Nanobody substitutions against a Bacteroidales S9 peptidase domain

A leucine on a helix near the target's C terminus lay at the center of this site, flanked by other leucines and by a phenylalanine from a nearby loop. The target was a peptidase S9 prolyl oligopeptidase catalytic domain-containing protein from Bacteroidales, and the binder was a nanobody. All structures and binding effects described here were computed, and however reasonable they look, none was measured.

Target sequence: MGSSAGGHLAATLSTHHTIQNRPAFQILLYPVISMDTTITHLGSYHQLLGAHPSKALVNLYSNELQVNTQTPPTFITLCHDDKTVSPENSIRYYQALLQNNISAEMHIYPKGGHGFAFNENFKYINPLLTSLKYWLSNTLKNL

Starting nanobody: QVQLQESGGGLVQAGGSLRLSCAASGNPYDLNAMGWYRQAPGKEREFVAAIFGPDFTVYADSVKGRFTISRDNAKNTVYLQMNSLKPEDTAVYYCASLLILYWGQGTQVTVSS

This is the structural model for those sequences.
Amino acid sequence: MGSSAGGHLAATLSTHHTIQNRPAFQILLYPVISMDTTITHLGSYHQLLGAHPSKALVNLYSNELQVNTQTPPTFITLCHDDKTVSPENSIRYYQALLQNNISAEMHIYPKGGHGFAFNENFKYINPLLTSLKYWLSNTLKNL
Amino acid sequence: QVQLQESGGGLVQAGGSLRLSCAASGNPYDLNAMGWYRQAPGKEREFVAAIFGPDFTVYADSVKGRFTISRDNAKNTVYLQMNSLKPEDTAVYYCASLLILYWGQGTQVTVSS
């Protein structure tokens, strides 16, 4: 499980693993995914890649470009109005998961911004927890 | 690396109760998601219950209302309270770390009719 920039780390582990260290599943909350400067979180980009990374390095750490058939089952949630991490990060990752036939579930809520997590004041906390519980119940059966 | 040791299994009459314990050691982050699975002879391993963080729990339909998963963070121990036991609950019960998948050795639970 990973949120924000920790979501990029979780997705990197999910796309760059070996068989022995493959995560069984991943849960991503408003994640940074891409190092494409048009959609990335620039703070995360600079922290990971420095000021002038090569195009090859940008592609290697743009996790939407690194999904493969060994990428684990994935749950993603975010809000439409996230101004800190563009929703395009999650959308591109979901499209890559779909193209690779990876089991994936994504929930986009209209409002909540960035960093809503499992805060009980989040307007959609109950639908989020219900969906996550069902997804986990089905996913954990296949371990 | 994670190490898991189950205890508390045994023989019990139908309708009875048992509490399984899973003592865990390792990176606390890797222990944030813990679960119980079971395997009866000749059957596939099946999911029983999981706990994420302090109190987010998930149960298989076959055990909802009868089994309760909990944890004691001070002891790094996860529990499975099993009530209203049935003969079909007979299995080897395995504790698991779910973020980096590790299995315990298993503890036998036998429910006699």

Residues are numbered sequentially along each chain, without an antibody numbering scheme. The central leucine, target L140, was initially surrounded by nanobody Y37 and F47 from the framework, F52 from CDR2 and L98 from CDR3. Nanobody F56 and V58 lay further along the same helix. Each variant was compared with the reference, meaning the best design up to that point.

F56->Y, in CDR2, was predicted to bind far worse. The phenylalanine had rested against target L129, L132, K133 and L136, and the tyrosine variant could not be placed reliably. Tyrosine differs only by a hydroxyl, which may have been costly to accommodate on this largely nonpolar stretch of helix.

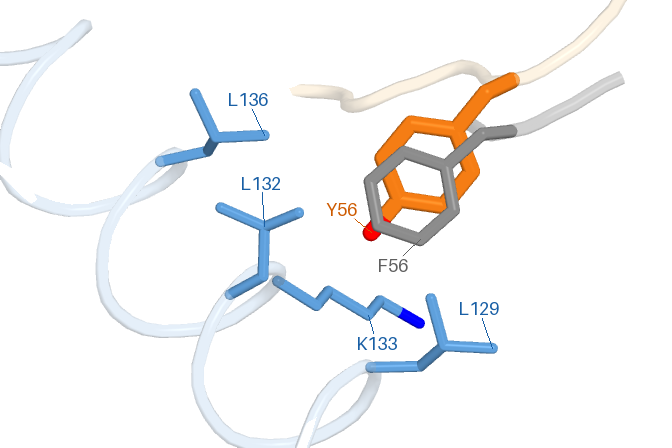
F56->Y beside target L129, L132, K133 and L136, with the old side chain in gray, the new one in orange and target residues in blue. In every panel, a dashed line is a polar contact in that particular model; the text goes by what most predictions agree on, which may be fewer bonds.

A50->P/Y59->N/L98->I gave a large predicted loss and no dependable binding geometry. In CDR2, A50 had only grazed target L140 and Y59 had made no lasting contact, while L98 in CDR3 had touched target F25 and L140. Proline could have distorted the backbone, or isoleucine's branch could have fitted poorly, but their effects could not be separated.

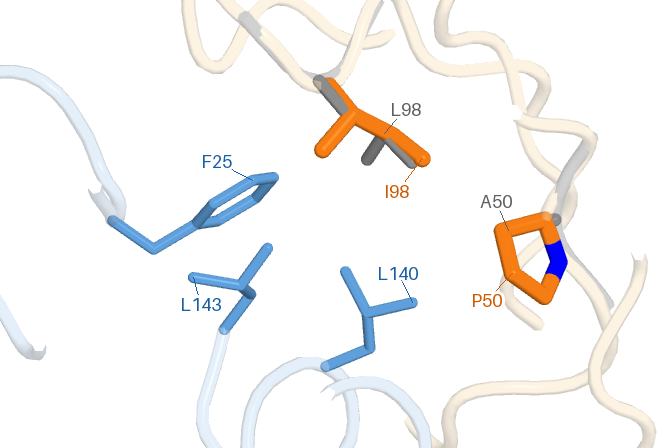
L98->I and A50->P near target F25, L140 and L143, with the variant overlaid on the reference pose.

A50->M was a poorer predicted binder. It put a long, flexible side chain where alanine had just reached target L140, and the position of the nanobody became uncertain. Methionine suits nonpolar surfaces in general, so the likelier difficulty was a shortage of room.

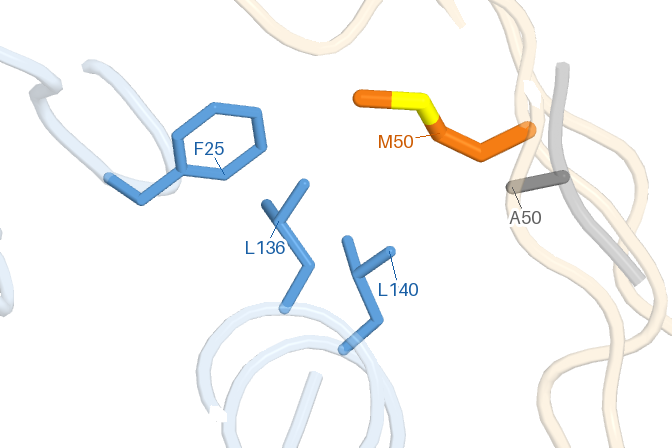
A50->M near target F25, L136 and L140.

L98->M was predicted to be deleterious. Leucine had bridged target F25 and L140, whereas methionine yielded no trustworthy arrangement. The two are similar in size and both nonpolar, which suggested that shape or rigidity also mattered here.

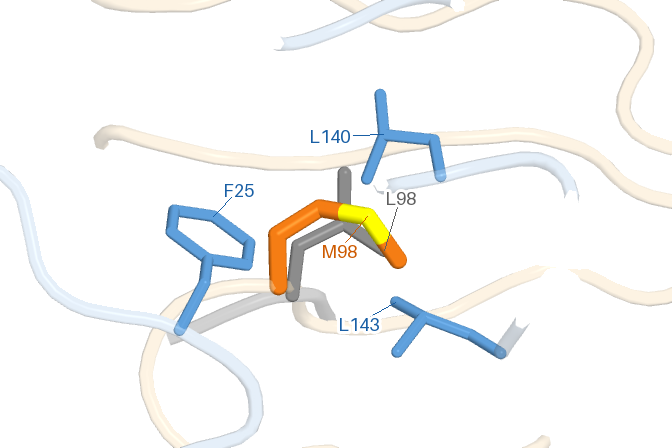
L98->M near target F25, L140 and L143.

F56->W/L99->F was predicted to bind worse, and its placement was unresolved. F56 had covered the helix from target L129 to L136, while L99 in CDR3 had only skimmed target M1, P23 and A24. Both side chains grew, and either might have crowded the interface.

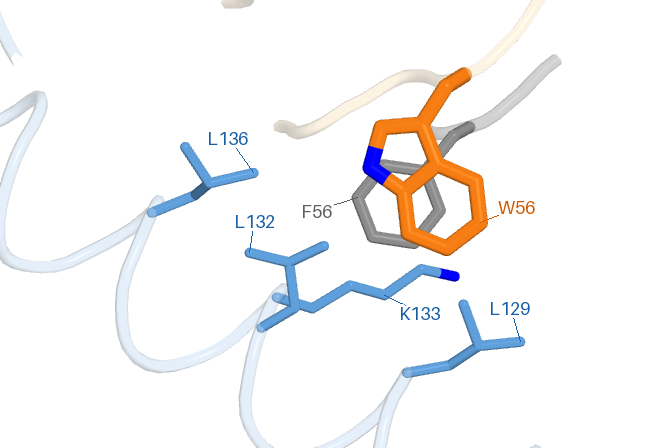
F56->W beside target L129, L132, K133 and L136.

F52->L/F56->M was predicted to be about neutral. L52 kept target F25 and L136 but no longer reached L140. M56 held on to target L132 and found F118, giving up L129, K133 and L136, and nanobody Y37 lost touch with target L143. Apparently the two CDR2 rings were dispensable when replaced together by these nonpolar chains.

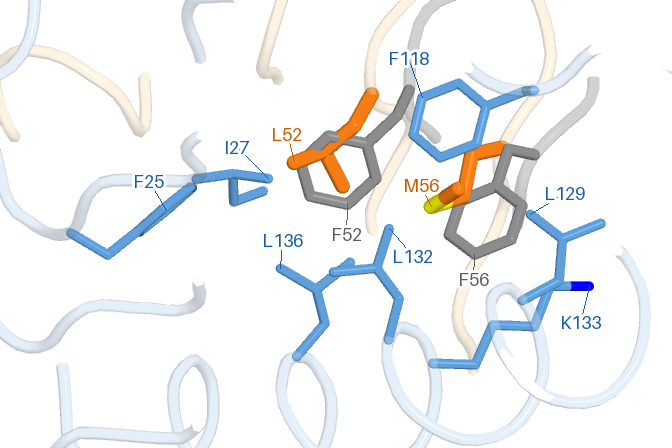
F56->M and F52->L among target F25, I27, F118, L129, L132, K133 and L136.

F52->V/L98->Y was predicted to bind better and became the reference. Valine retained target F25 and L136 while letting go of L140. Tyrosine kept leucine's contacts with target F25 and L140, added A24 and L143, and formed a backbone-to-backbone hydrogen bond with A24. Shrinking one residue while enlarging the other may have seated CDR3 closer to the target loop, although this variant could not apportion the credit.

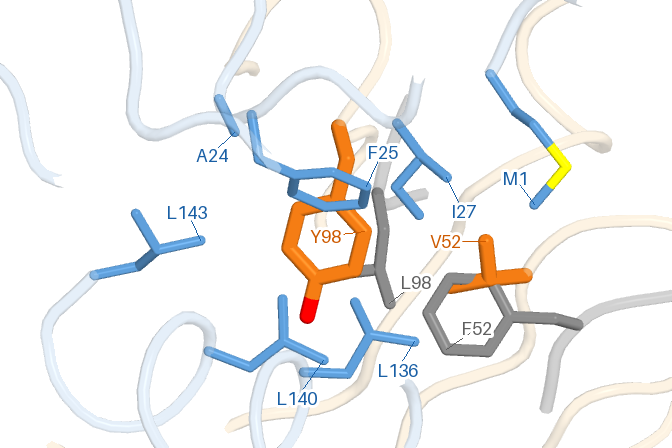
L98->Y and F52->V among target M1, A24, F25, I27, L136, L140 and L143.

Y98->D produced a large predicted loss. The ring had spanned target A24, F25, L140 and L143, and with aspartate no convincing complex emerged. A short, charged side chain would cover little of this patch and would be expensive to strip of water, which probably explained the result.

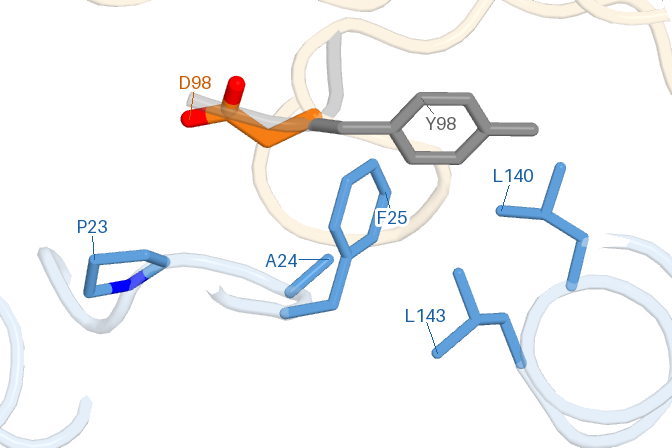
Y98->D near target P23, A24, F25, L140 and L143, with the variant superimposed on the reference pose.

A33->S, in CDR1, was predicted to be beneficial and was carried forward. Alanine and serine both merely brushed target F25, so the contacts did not explain the gain. The reference now held S33, V52 and Y98.

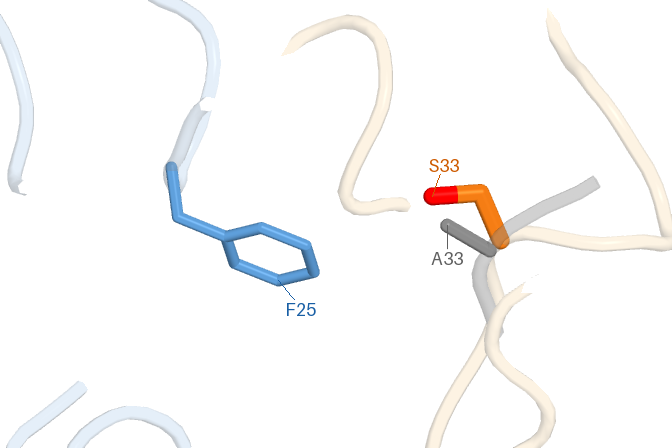
A33->S next to target F25.

V52->F was a far poorer predicted binder. The restored ring regained target L140, and nanobody F56 returned to target K133 and L136 while leaving F118. However, nanobody V58 lost target L140, and L101 in CDR3 lost its backbone hydrogen bond with target R22. This single substitution showed that valine was favored in this background, probably because the larger ring altered how the rest of the nanobody sat. An added contact can cost others some distance away.

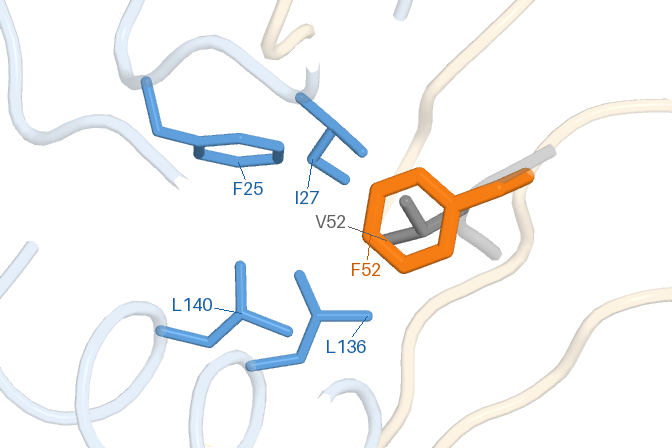
V52->F among target F25, I27, L136 and L140.

V52->L/Y98->L was predicted to bind much worse. L52 touched target F25 and L136, just as valine had, but L98 lacked tyrosine's contacts with A24 and L143 and the hydrogen bond to A24. Nanobody L101 also came away from target R22 and A24, and V58 from L140. The loosening of CDR3 from the target loop was a plausible cause, to which either substitution could have contributed.

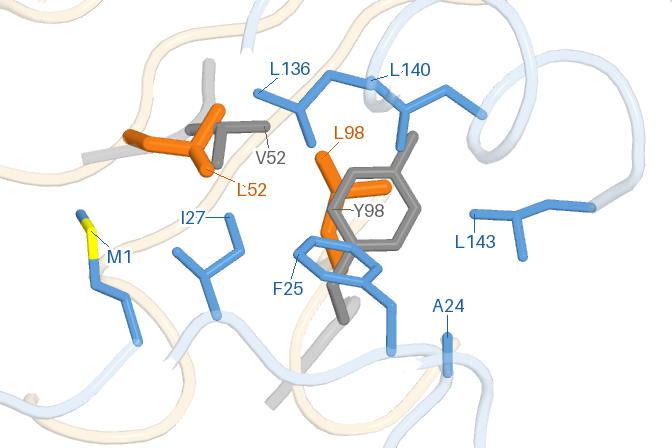
Y98->L and V52->L among target M1, A24, F25, I27, L136, L140 and L143.

Y98->M/L99->V/L101->F, all in CDR3, was predicted to be strongly deleterious, with no reliable placement. Y98 and L101 had made backbone hydrogen bonds with target A24 and R22, respectively, while L99 had lain marginally against target L13 and P23. Such bonds need no particular side chain, but these replacements may have kept the two backbones from lining up.

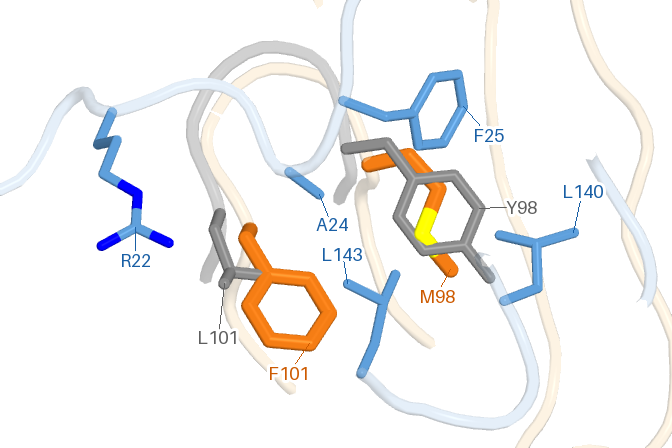
Y98->M and L101->F near target R22, A24, F25, L140 and L143.

A50->W/V52->F/L99->M led to a large predicted loss. W50 pressed against target F25 and L140, F52 moved from valine's place at F25 and L136 to M1 and I27, and M99 met N21 and P23. The nanobody shifted, and its Y98 gained a hydrogen bond to the backbone of target F25 but lost side-chain contact with A24. The new contacts did not compensate, perhaps because the added bulk had displaced a better arrangement.

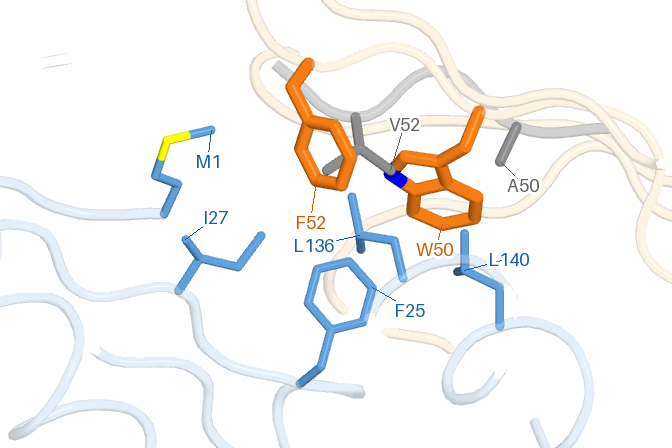
V52->F and A50->W among target M1, F25, I27, L136 and L140.

V52->F/Y98->L/I100->T was a much poorer predicted binder. F52 again reached target L140, L98 was confined to F25 and L140, and T100 in CDR3 let go of target N21, which isoleucine had touched. The nanobody moved, and the bond from its L101 to target R22 disappeared. Since V52->F alone had been heavily penalized, little could be concluded about threonine.

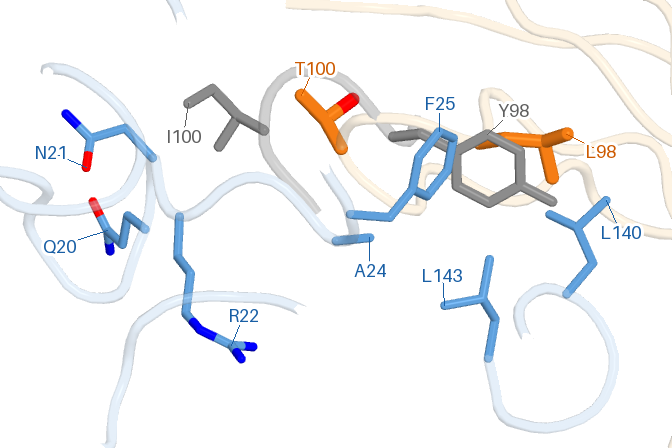
Y98->L and I100->T near target Q20, N21, R22, A24, F25, L140 and L143.

G53->A/F56->I/Y59->I, all in CDR2, gave a predicted gain and was adopted as the reference. Alanine's methyl group settled against target M1, which glycine had hardly reached. I56 kept target F118 but dropped L129 and L132, and position 59 had no persistent contact before or after. The added methyl or a stiffer loop might have helped, though no substitution was tested alone. Broad coverage of the helix by position 56 was evidently unnecessary.

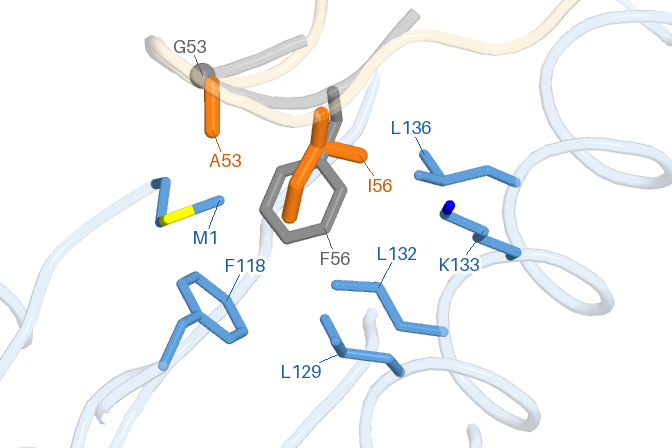
F56->I and G53->A near target M1, F118, L129, L132, K133 and L136.

S33->M/V52->M/V58->Q was predicted to bind far worse. M33 made fuller contact with target F25 than serine had, and M52 kept F25 and L136. Q58 retained valine's contacts with target L136 and L140, and also reached K133 and hydrogen-bonded to its backbone, while nanobody A53 lost target M1. Crowding around F25, or a polar amide beside the leucines, may have outweighed the new bond.

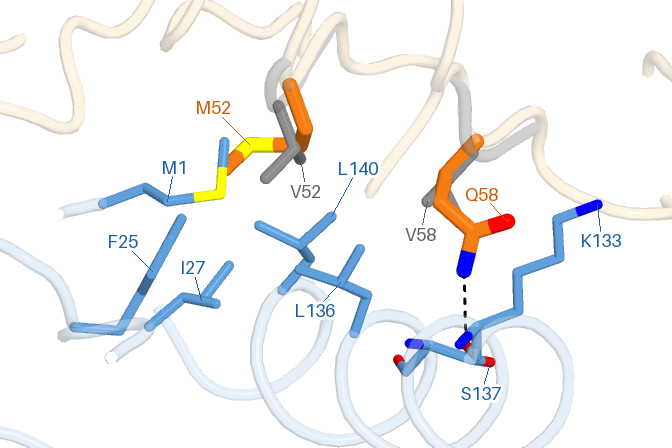
V58->Q and V52->M among target M1, F25, I27, K133, L136, S137 and L140.

Y98->D/L101->I was predicted to be highly deleterious and left the binding geometry undetermined. It changed both residues whose backbones had bonded to target A24 and R22. Aspartate at 98 had already caused a large predicted loss by itself, so the effect of isoleucine remained unknown.

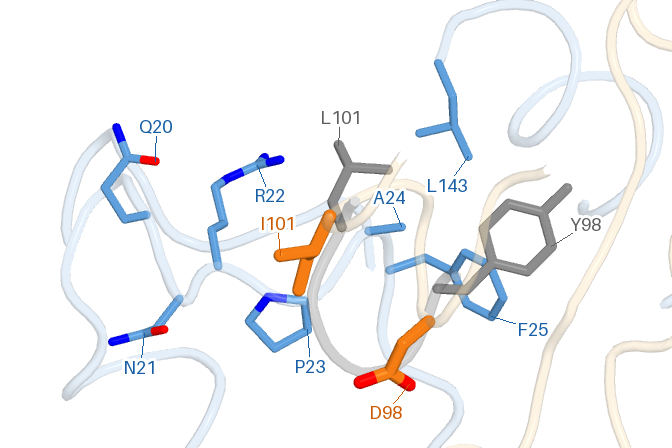
Y98->D and L101->I near target Q20 to F25 and L143, with the variant laid over the reference pose.

The best design overall carried A33->S/F52->V/G53->A/F56->I/Y59->I/L98->Y. It was predicted to bind far better than the starting nanobody, and its interface was modelled with confidence.

Final nanobody: QVQLQESGGGLVQAGGSLRLSCAASGNPYDLNSMGWYRQAPGKEREFVAAIVAPDITVIADSVKGRFTISRDNAKNTVYLQMNSLKPEDTAVYYCASYLILYWGQGTQVTVSS

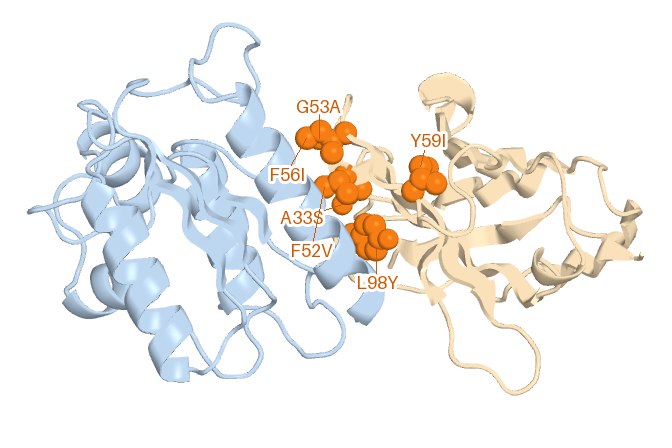
The whole final complex, with the target in pale blue, the nanobody in pale orange and side chains that differ from the start as orange spheres.

The predictions favored a binder that covered the nonpolar patch of target F25, L136, L140 and L143 while lying close along the loop from N21 to A24. Tyrosine at nanobody 98 served both purposes, and I100 and L101 continued along that loop, with the backbones of Y98 and L101 bonded to the target. The framework enclosed the end of the helix: Y37 and F47 lay against target L140, W103 met L143, and Y37 and R45 hydrogen-bonded to the backbones of L140 and L143, respectively. These framework residues were never varied.

In CDR2, the predictions favored compact nonpolar side chains: valine at 52 against target F25 and L136, alanine at 53 against M1, isoleucine at 56 against F118, and valine at 58 against L136 and L140. Of these, only valine at 52 was supported by a single substitution. Serine was preferred to alanine at 33, for no evident reason. The predictions argued against aspartate at 98, phenylalanine at 52 alongside Y98, and, in the starting background, tyrosine at 56 and methionine at 50 or 98. Extra contacts were a poor guide to predicted binding, especially when CDR3 lost its hold on the target loop.